# Shaping a nanobody against a SnoaL-like protein

Our target is a SnoaL-like domain-containing protein from Actinomycetes, possibly a single domain of it. The site is a largely hydrophobic surface formed by helices, strands and their connecting loops.

Here is the target: MTDIHAQDLAARYIALWIEPDVESRRRAIQELWVEGGTHILQPPQEIREIAAGLGFDSTTLQAHGHDELDVRVTRSYERFVAPGQFTFRARGNAVRLHDIVKFDWEMVPVGGGEAVGSGLEVLVLDENGRITADYMFPGI

And here is the starting nanobody: DVQLVESGGGLVQPGGSLRLSCAASESLIFLKVLAWYRQGPGEQRELVAVINPYLPPLYADSVKGRFTISRDNAKNMVYLLMSNLRPEDTAVYYCNRGPTSPWGQGTQVTVSS

Predicted complex (target, then binder):
């Protein structure tokens, strides 16, 4: 049975990343994450292997707290969405297990067509349903 | 298929600068990774710099602080700005995506007095 709360969270989460209005993005971040909430991105295996070849032990992109989350989301919006060619959507497969919600997302052309990117999101929630930790796995 | 064309190489004196260009046939969004490599005379091809959608650019130690990789998504271009060039930077420079992608012709950079 599909968890309606999980799918609503996934939709609201993705809506943040495609939101053009700076103030609306900030409000969404404050509504979605607890004050000390995190977003941690593990790059796809290809990039991890390249980094290892250059001598890096581990590579992740991290944001801690609402100010850093705002920077992270704004940079993603400006890079991938603002040009007008692509957008993001949730794949409709969100499920919840205890305090964890997971779902897939896609980067898709605005005019339609096949996804050009995808990833897995894992959200850890507090007792009020707000994100304490967010783990992003692009590439699948 | 995405086609990548390198340009901007040339002859330069030590301490000089050059900007290499990598022109893509399609949007750079379709590239998972784009990197500059180089191959000096009698040497193996080596990774120089990487630009990717997720992390800040990565650099080989031999070029860190002297080279800057950047991109212009509107023009479908990736650049390698090379500063404070040294004779050991002499090589054919290639841009490439993915480990199985075919290599282009490259662009020759020669650093000599």
């Amino acid at each position: 049975m599909t968890d309606i709360h999980a799918q609503d969270l996934a939709a609201r989460y993705i809506a943040l990343w495609i939101e053009p209005d700076v103030e609306s993005r900030r409000r969404a971040i404050q509504e979605l994450w607890v004050e000390g909430g995190t977003h941690i991105l593990q790059p796809p295996q290809e990039i991890r292997e390249i980094a290892a070849g250059l001598g890096f032990d581990s590579t992740t992109l991290q944001a801690h707290g609402h100010d850093e989350l705002d920077v992270r989301v704004t940079r993603s919006y400006e890079r991938f969405v603002a040009p007008g060619q692509f957008t993001f959507r949730a794949r409709g497969n969100a499920v919840r297990l205890h305090d964890i919600v997971k779902f897939d997302w896609e980067m898709v052309p605005v005019g339609g067509g096949e996804a050009v990117g995808s990833g897995l999101e894992v959200l850890v929630l507090d007792e009020n349903g707000r994100i304490t930790a967010d783990y992003m796995f692009p590439g699948i | 298929d995405v086609q990548l064309v390198e340009s901007g190489g040339g002859l330069v004196q030590p301490g000089g600068s050059l900007r290499l260009s990598c022109a893509a046939s399609e949007s750079l969004i379709f590239l998972k990774v784009l990197a500059w490599y180089r191959q000096g005379p009698g040497e193996q091809r080596e990774l120089v710099a990487v630009i990717n959608p997720y992390l800040p650019p990565l650099y080989a130690d031999s070029v860190k602080g002297r080279f800057t990789i950047s991109r212009d998504n509107a023009k479908n271009m990736v650049y390698l700005l090379m500063s404070n060039l040294r004779p050991e930077d002499t090589a054919v420079y290639y841009c490439n995506r993915g480990p199985t992608s075919p290599w282009g012709q490259g662009t020759q950079v020669t650093v000599s007095s």

Numbering runs sequentially along each chain, without an antibody scheme. Every structure is computed, and every verdict on binding is a prediction drawn from a modeled interface, with nothing measured. Mutations are always in the nanobody, and we compare each variant with the parent, the best design up to that point.

## 1. L55I

We begin in CDR2, where L55 rests against the target's P43, I47, T59 and T60. With isoleucine here, the model finds the nanobody far more likely to bind, and this becomes the parent. I55 keeps all those partners except T60, while the neighboring Y54 picks up the target's P43. Isoleucine branches closer to the backbone than leucine, which may seat this stretch of loop better.

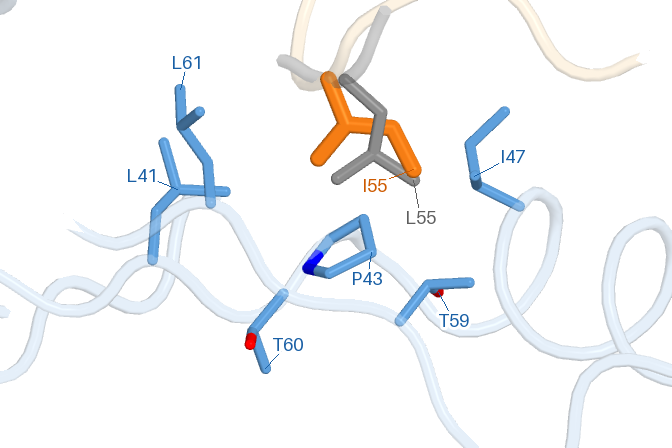
L55I, with the old side chain gray, the new one orange and target residues, including P43, I47 and T59, blue. Here and below, any dashes link polar atoms that lie close in one sampled model; some don't hold up in repeat predictions, and the text doesn't count them.

## 2. L28I/F30L/P56L

In CDR1, L28 touches the target's F86, and F30 its F80, F86 and M107. P56, in CDR2, grazes target L61. This variant is much less likely to bind, by the model. I28 and L56 have no stable partner, L30 meets only F86 and V116, and the nanobody's L31 loses M107 and V116. Looser CDR1 packing may contribute, but we cannot single out one mutation.

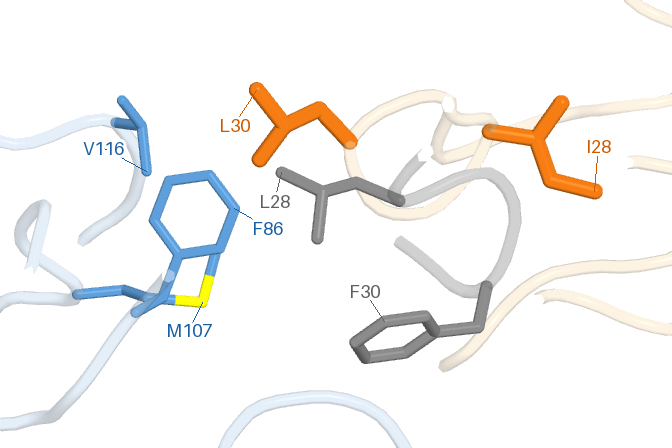
F30L and L28I near target F86, M107 and V116, with the old nanobody overlaid on the new pose.

## 3. L58V

L58, in CDR2, lies against the target's A51 and F56. Valine makes predicted binding far less likely, and the model cannot place the nanobody with confidence. One carbon shorter, valine may fail to span the gap that leucine fills.

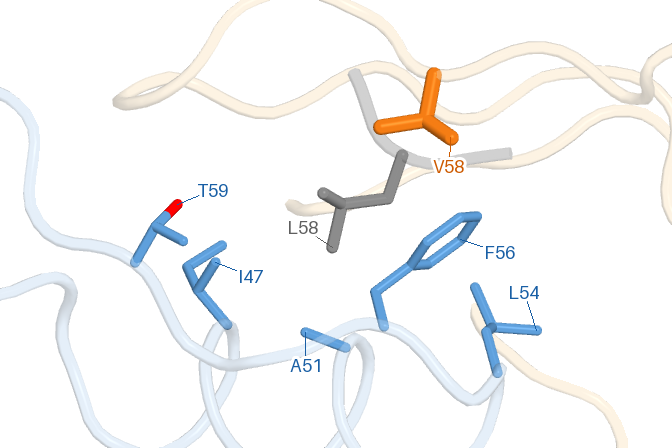
L58V, with target A51, L54 and F56 drawn.

## 4. N52T

N52, also in CDR2, touches the target's I47. By the model, the chance of binding drops sharply. T52 still meets I47, but CDR1 shifts: L28, F30 and L31 each lose a partner, while I29 gains target F86. Perhaps asparagine supports a loop shape that the branched threonine disturbs.

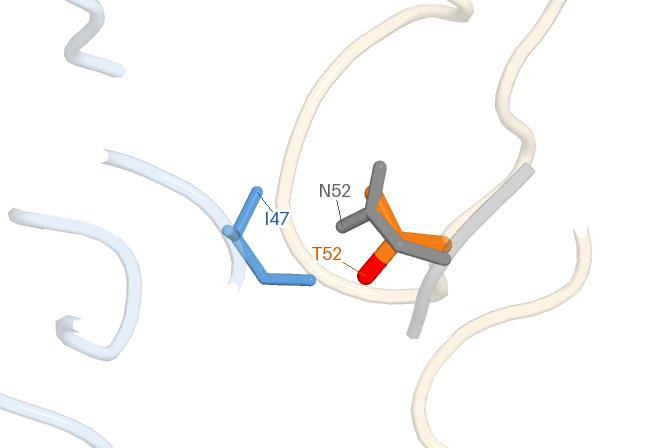
N52T beside target I47.

## 5. P53V/Y54V/Y59I

Here are three CDR2 mutations. P53 brushes the target's R79 and F80, Y54 covers its P43, P44, I47 and P138, and Y59 skims its L54 and F56. The model rates the combination far less likely to bind. V54 keeps tyrosine's partners and adds L41, and V53 and I59 stay marginal, but the nanobody's F30 leaves target F80 and F86. That shift may matter, though the mutations' effects are entangled.

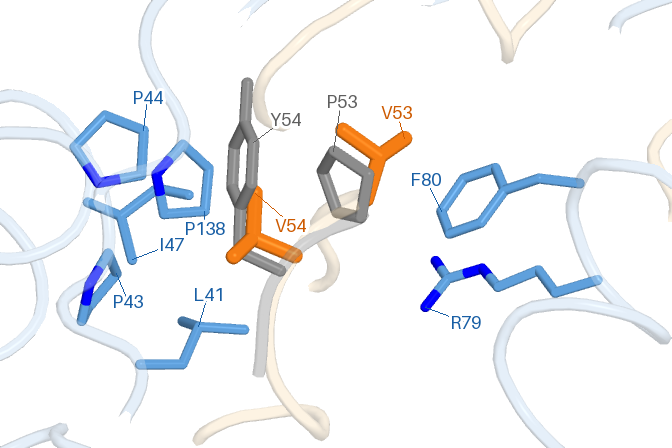
Y54V and P53V among target P43, P44, I47, R79, F80 and P138.

## 6. L28N

Back in CDR1, L28 leans on the target's F86. Asparagine makes the nanobody more likely to bind, by the model, so we carry it forward alongside I55. N28 touches the same F86, and the contacts don't explain the gain. A polar side chain may simply suit a partly exposed spot.

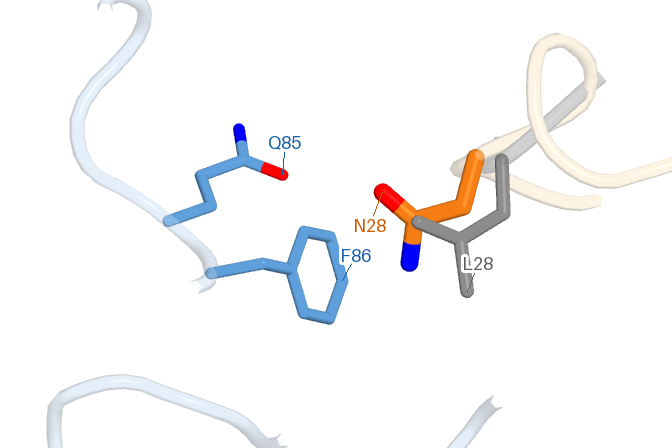
L28N near target Q85 and F86.

## 7. Y54R

Y54 spreads its ring across the target's P43, P44, I47 and P138. With arginine, binding becomes much less likely in the model, which settles on no reliable arrangement of the pair. A flexible, charged side chain is probably a poor substitute for a flat ring among prolines.

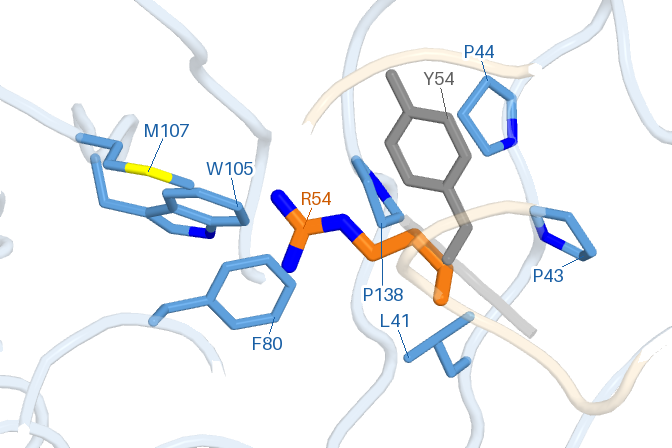
Y54R, with target P43, P44, F80 and P138 among the residues drawn.

## 8. N28G/Y54D/Y59K

N28 touches the target's F86, Y54 occupies the proline-rich patch we just saw, and Y59 lightly meets target L54 and F56. Together, these mutations leave the nanobody far less likely to bind, by the model. G28 has no lasting contact, D54 loses P43, and K59 remains peripheral. A carboxylate on a nonpolar patch is a plausible culprit, but it isn't tested alone.

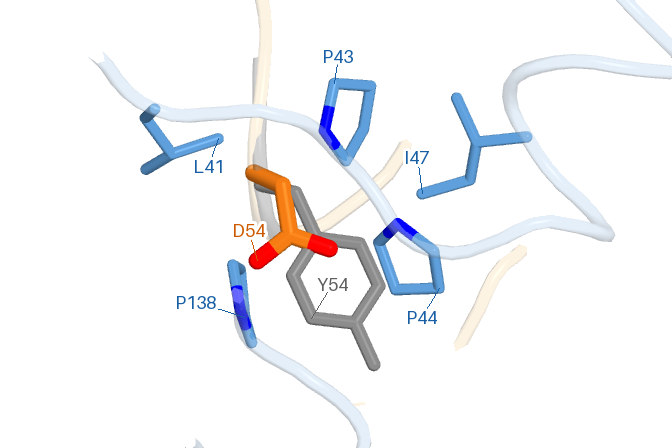
Y54D near target P43, P44, I47 and P138.

## 9. P53V

Now valine comes to position 53 by itself, where the parent's proline sits against the target's F80. The predicted likelihood of binding falls steeply. V53 keeps F80 and even makes a backbone hydrogen bond to target R79, yet the nanobody's N28 loses F86, and its F30 and L31 lose F80. Proline's rigidity may help align both loops.

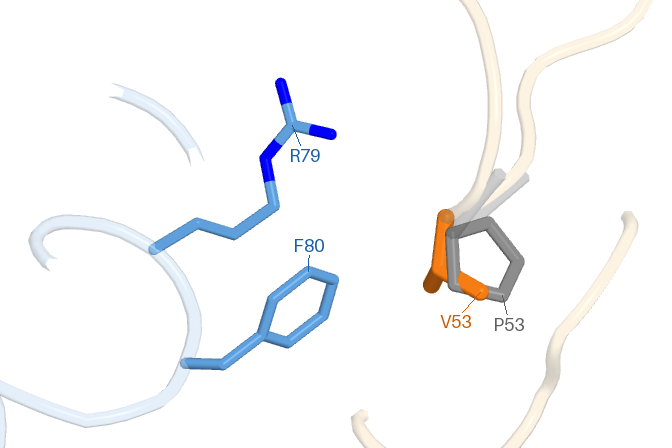
P53V beside target R79 and F80.

## 10. I55L

I55 contacts the target's P43, I47 and T59, and this mutation restores the original leucine. The model judges the variant less likely to bind. L55 regains T60, while the nanobody's V33 loses target E46. Shape seems to matter more here than reaching an extra neighbor.

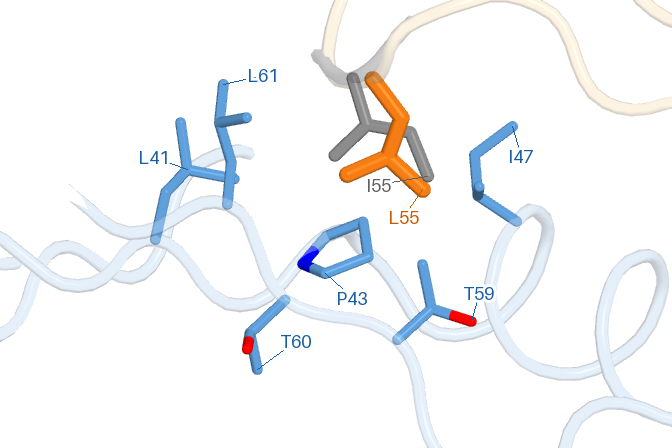
I55L near target P43, I47, T59 and T60.

## 11. P53W

Next, tryptophan replaces the proline that rests on the target's F80. This nanobody is far less likely to bind, by the model. W53 reaches both F80 and M107, but the nanobody's N28, F30 and V33 each give up a contact. The large ring may crowd CDR1, and proline's backbone constraint is gone.

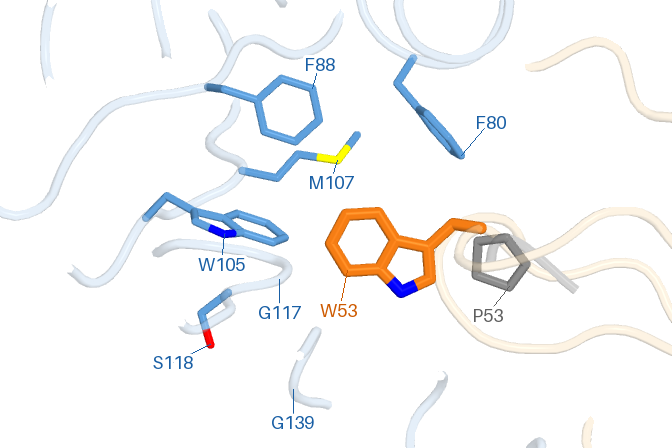
P53W among target residues including F80, W105 and M107.

## 12. F30I/Y59W/S101E

This variant alters all three CDRs. F30 touches the target's F80, F86 and M107, Y59 grazes its L54 and F56, and S101 has no consistent partner. By the model, binding is more likely, and all three mutations join the parent. I30 keeps only F80, W59 remains marginal, and E101 makes no stable contact. The nanobody's L31, V33 and V50 also lose contacts. None of this explains the improvement, and no single mutation can take the credit.

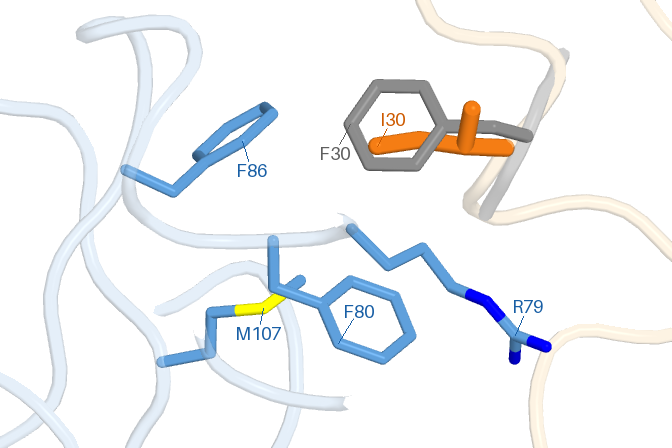
F30I near target F80, F86 and M107.

## 13. P53F

In the new parent, P53 still meets the target's F80. Phenylalanine leaves it much less likely to bind, the model says. F53 trades F80 for M107, while the nanobody's N28 loses F86 and its Y54 loses P43. Valine, tryptophan and phenylalanine all fare poorly, which suggests that proline's compact, constrained ring matters more than hydrophobic bulk.

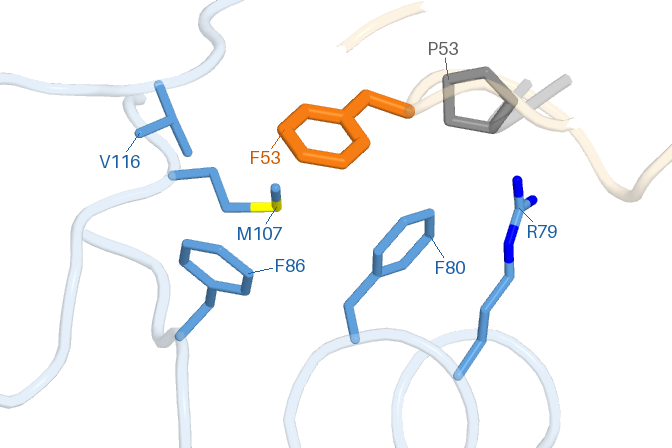
P53F near target F80, F86 and M107.

## 14. I55S

Serine replaces the isoleucine lying against the target's P43, I47 and T59. The model puts the odds of binding far lower. S55 loses all three and touches only L61, and the nanobody's N28 and Y54 each lose a partner. A small polar side chain probably leaves this hydrophobic space underfilled.

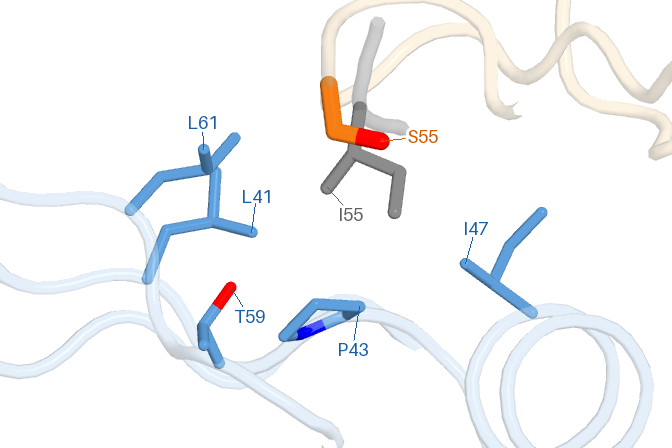
I55S near target P43, I47, T59 and L61.

## 15. I55L

We try leucine on the current parent, where I55 has the same target partners, P43, I47 and T59. The variant is again less likely to bind, by the model. L55 adds T60 as before, but this time the nanobody's P53 loses target F80. The preference for isoleucine holds across backgrounds, probably because of its branching.

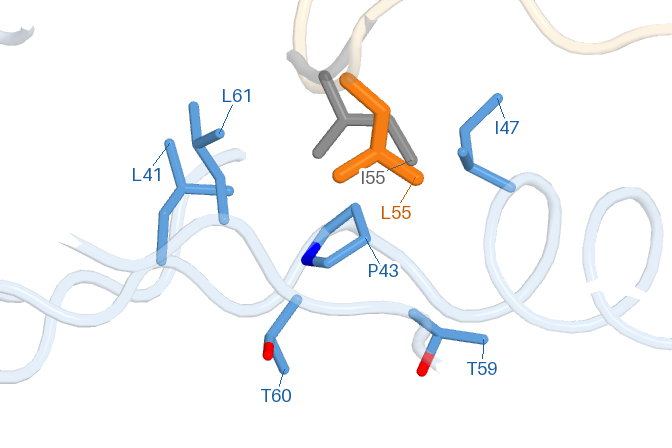
I55L alongside target P43, I47, T59 and T60.

## 16. Y54L

Leucine takes the place of Y54, which covers the target's P43, P44, I47 and P138. Predicted binding becomes far less likely. L54 retains all four partners, so lost contacts are not the explanation. An aromatic face probably lies against proline rings better than an aliphatic side chain can.

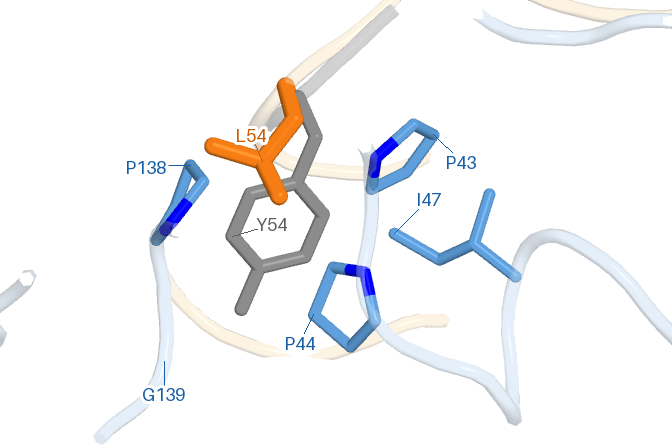
Y54L among target P43, P44, I47 and P138.

## What the target asks for

The best design is variant 12, carrying L28N/F30I/L55I/Y59W/S101E. By the model, it is far more likely to bind than the starting nanobody, and its interface is predicted with confidence.

Here is its sequence: DVQLVESGGGLVQPGGSLRLSCAASESNIILKVLAWYRQGPGEQRELVAVINPYIPPLWADSVKGRFTISRDNAKNMVYLLMSNLRPEDTAVYYCNRGPTEPWGQGTQVTVSS

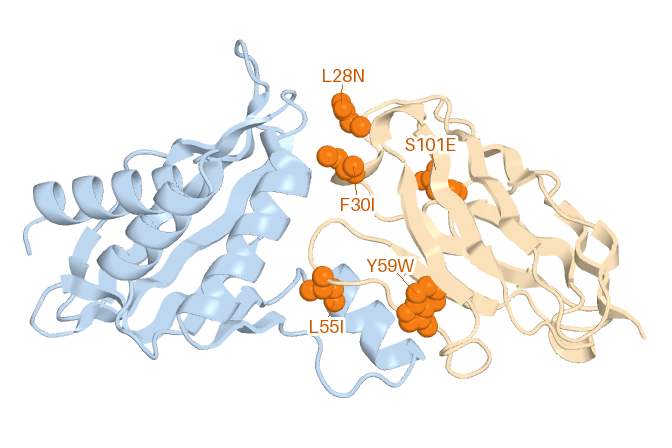
The final complex, with the target pale blue, the nanobody pale orange and side chains that differ from the start as orange spheres.

The predictions favor a closely fitted CDR2 as the core of the interface. They call for asparagine at 52 beside the target's I47, a rigid proline at 53 against its F80, and tyrosine's ring at 54 across its P43, P44, I47 and P138. Position 55 does best with isoleucine against target P43, I47 and T59, and position 58 with leucine's reach toward target A51 and F56.

CDR1 covers the neighboring patch, with I30 on the target's F80 and L31 on its F86, M107 and V116. At 28, beside target F86, polar asparagine is preferred to leucine. I30, W59 and E101 are supported only as a group.

The predictions argue against replacing the proline at 53, putting a charged or aliphatic side chain at 54, or shortening the side chain at 55 or 58. Above all, they favor the right shape at each position over simply touching more of the target.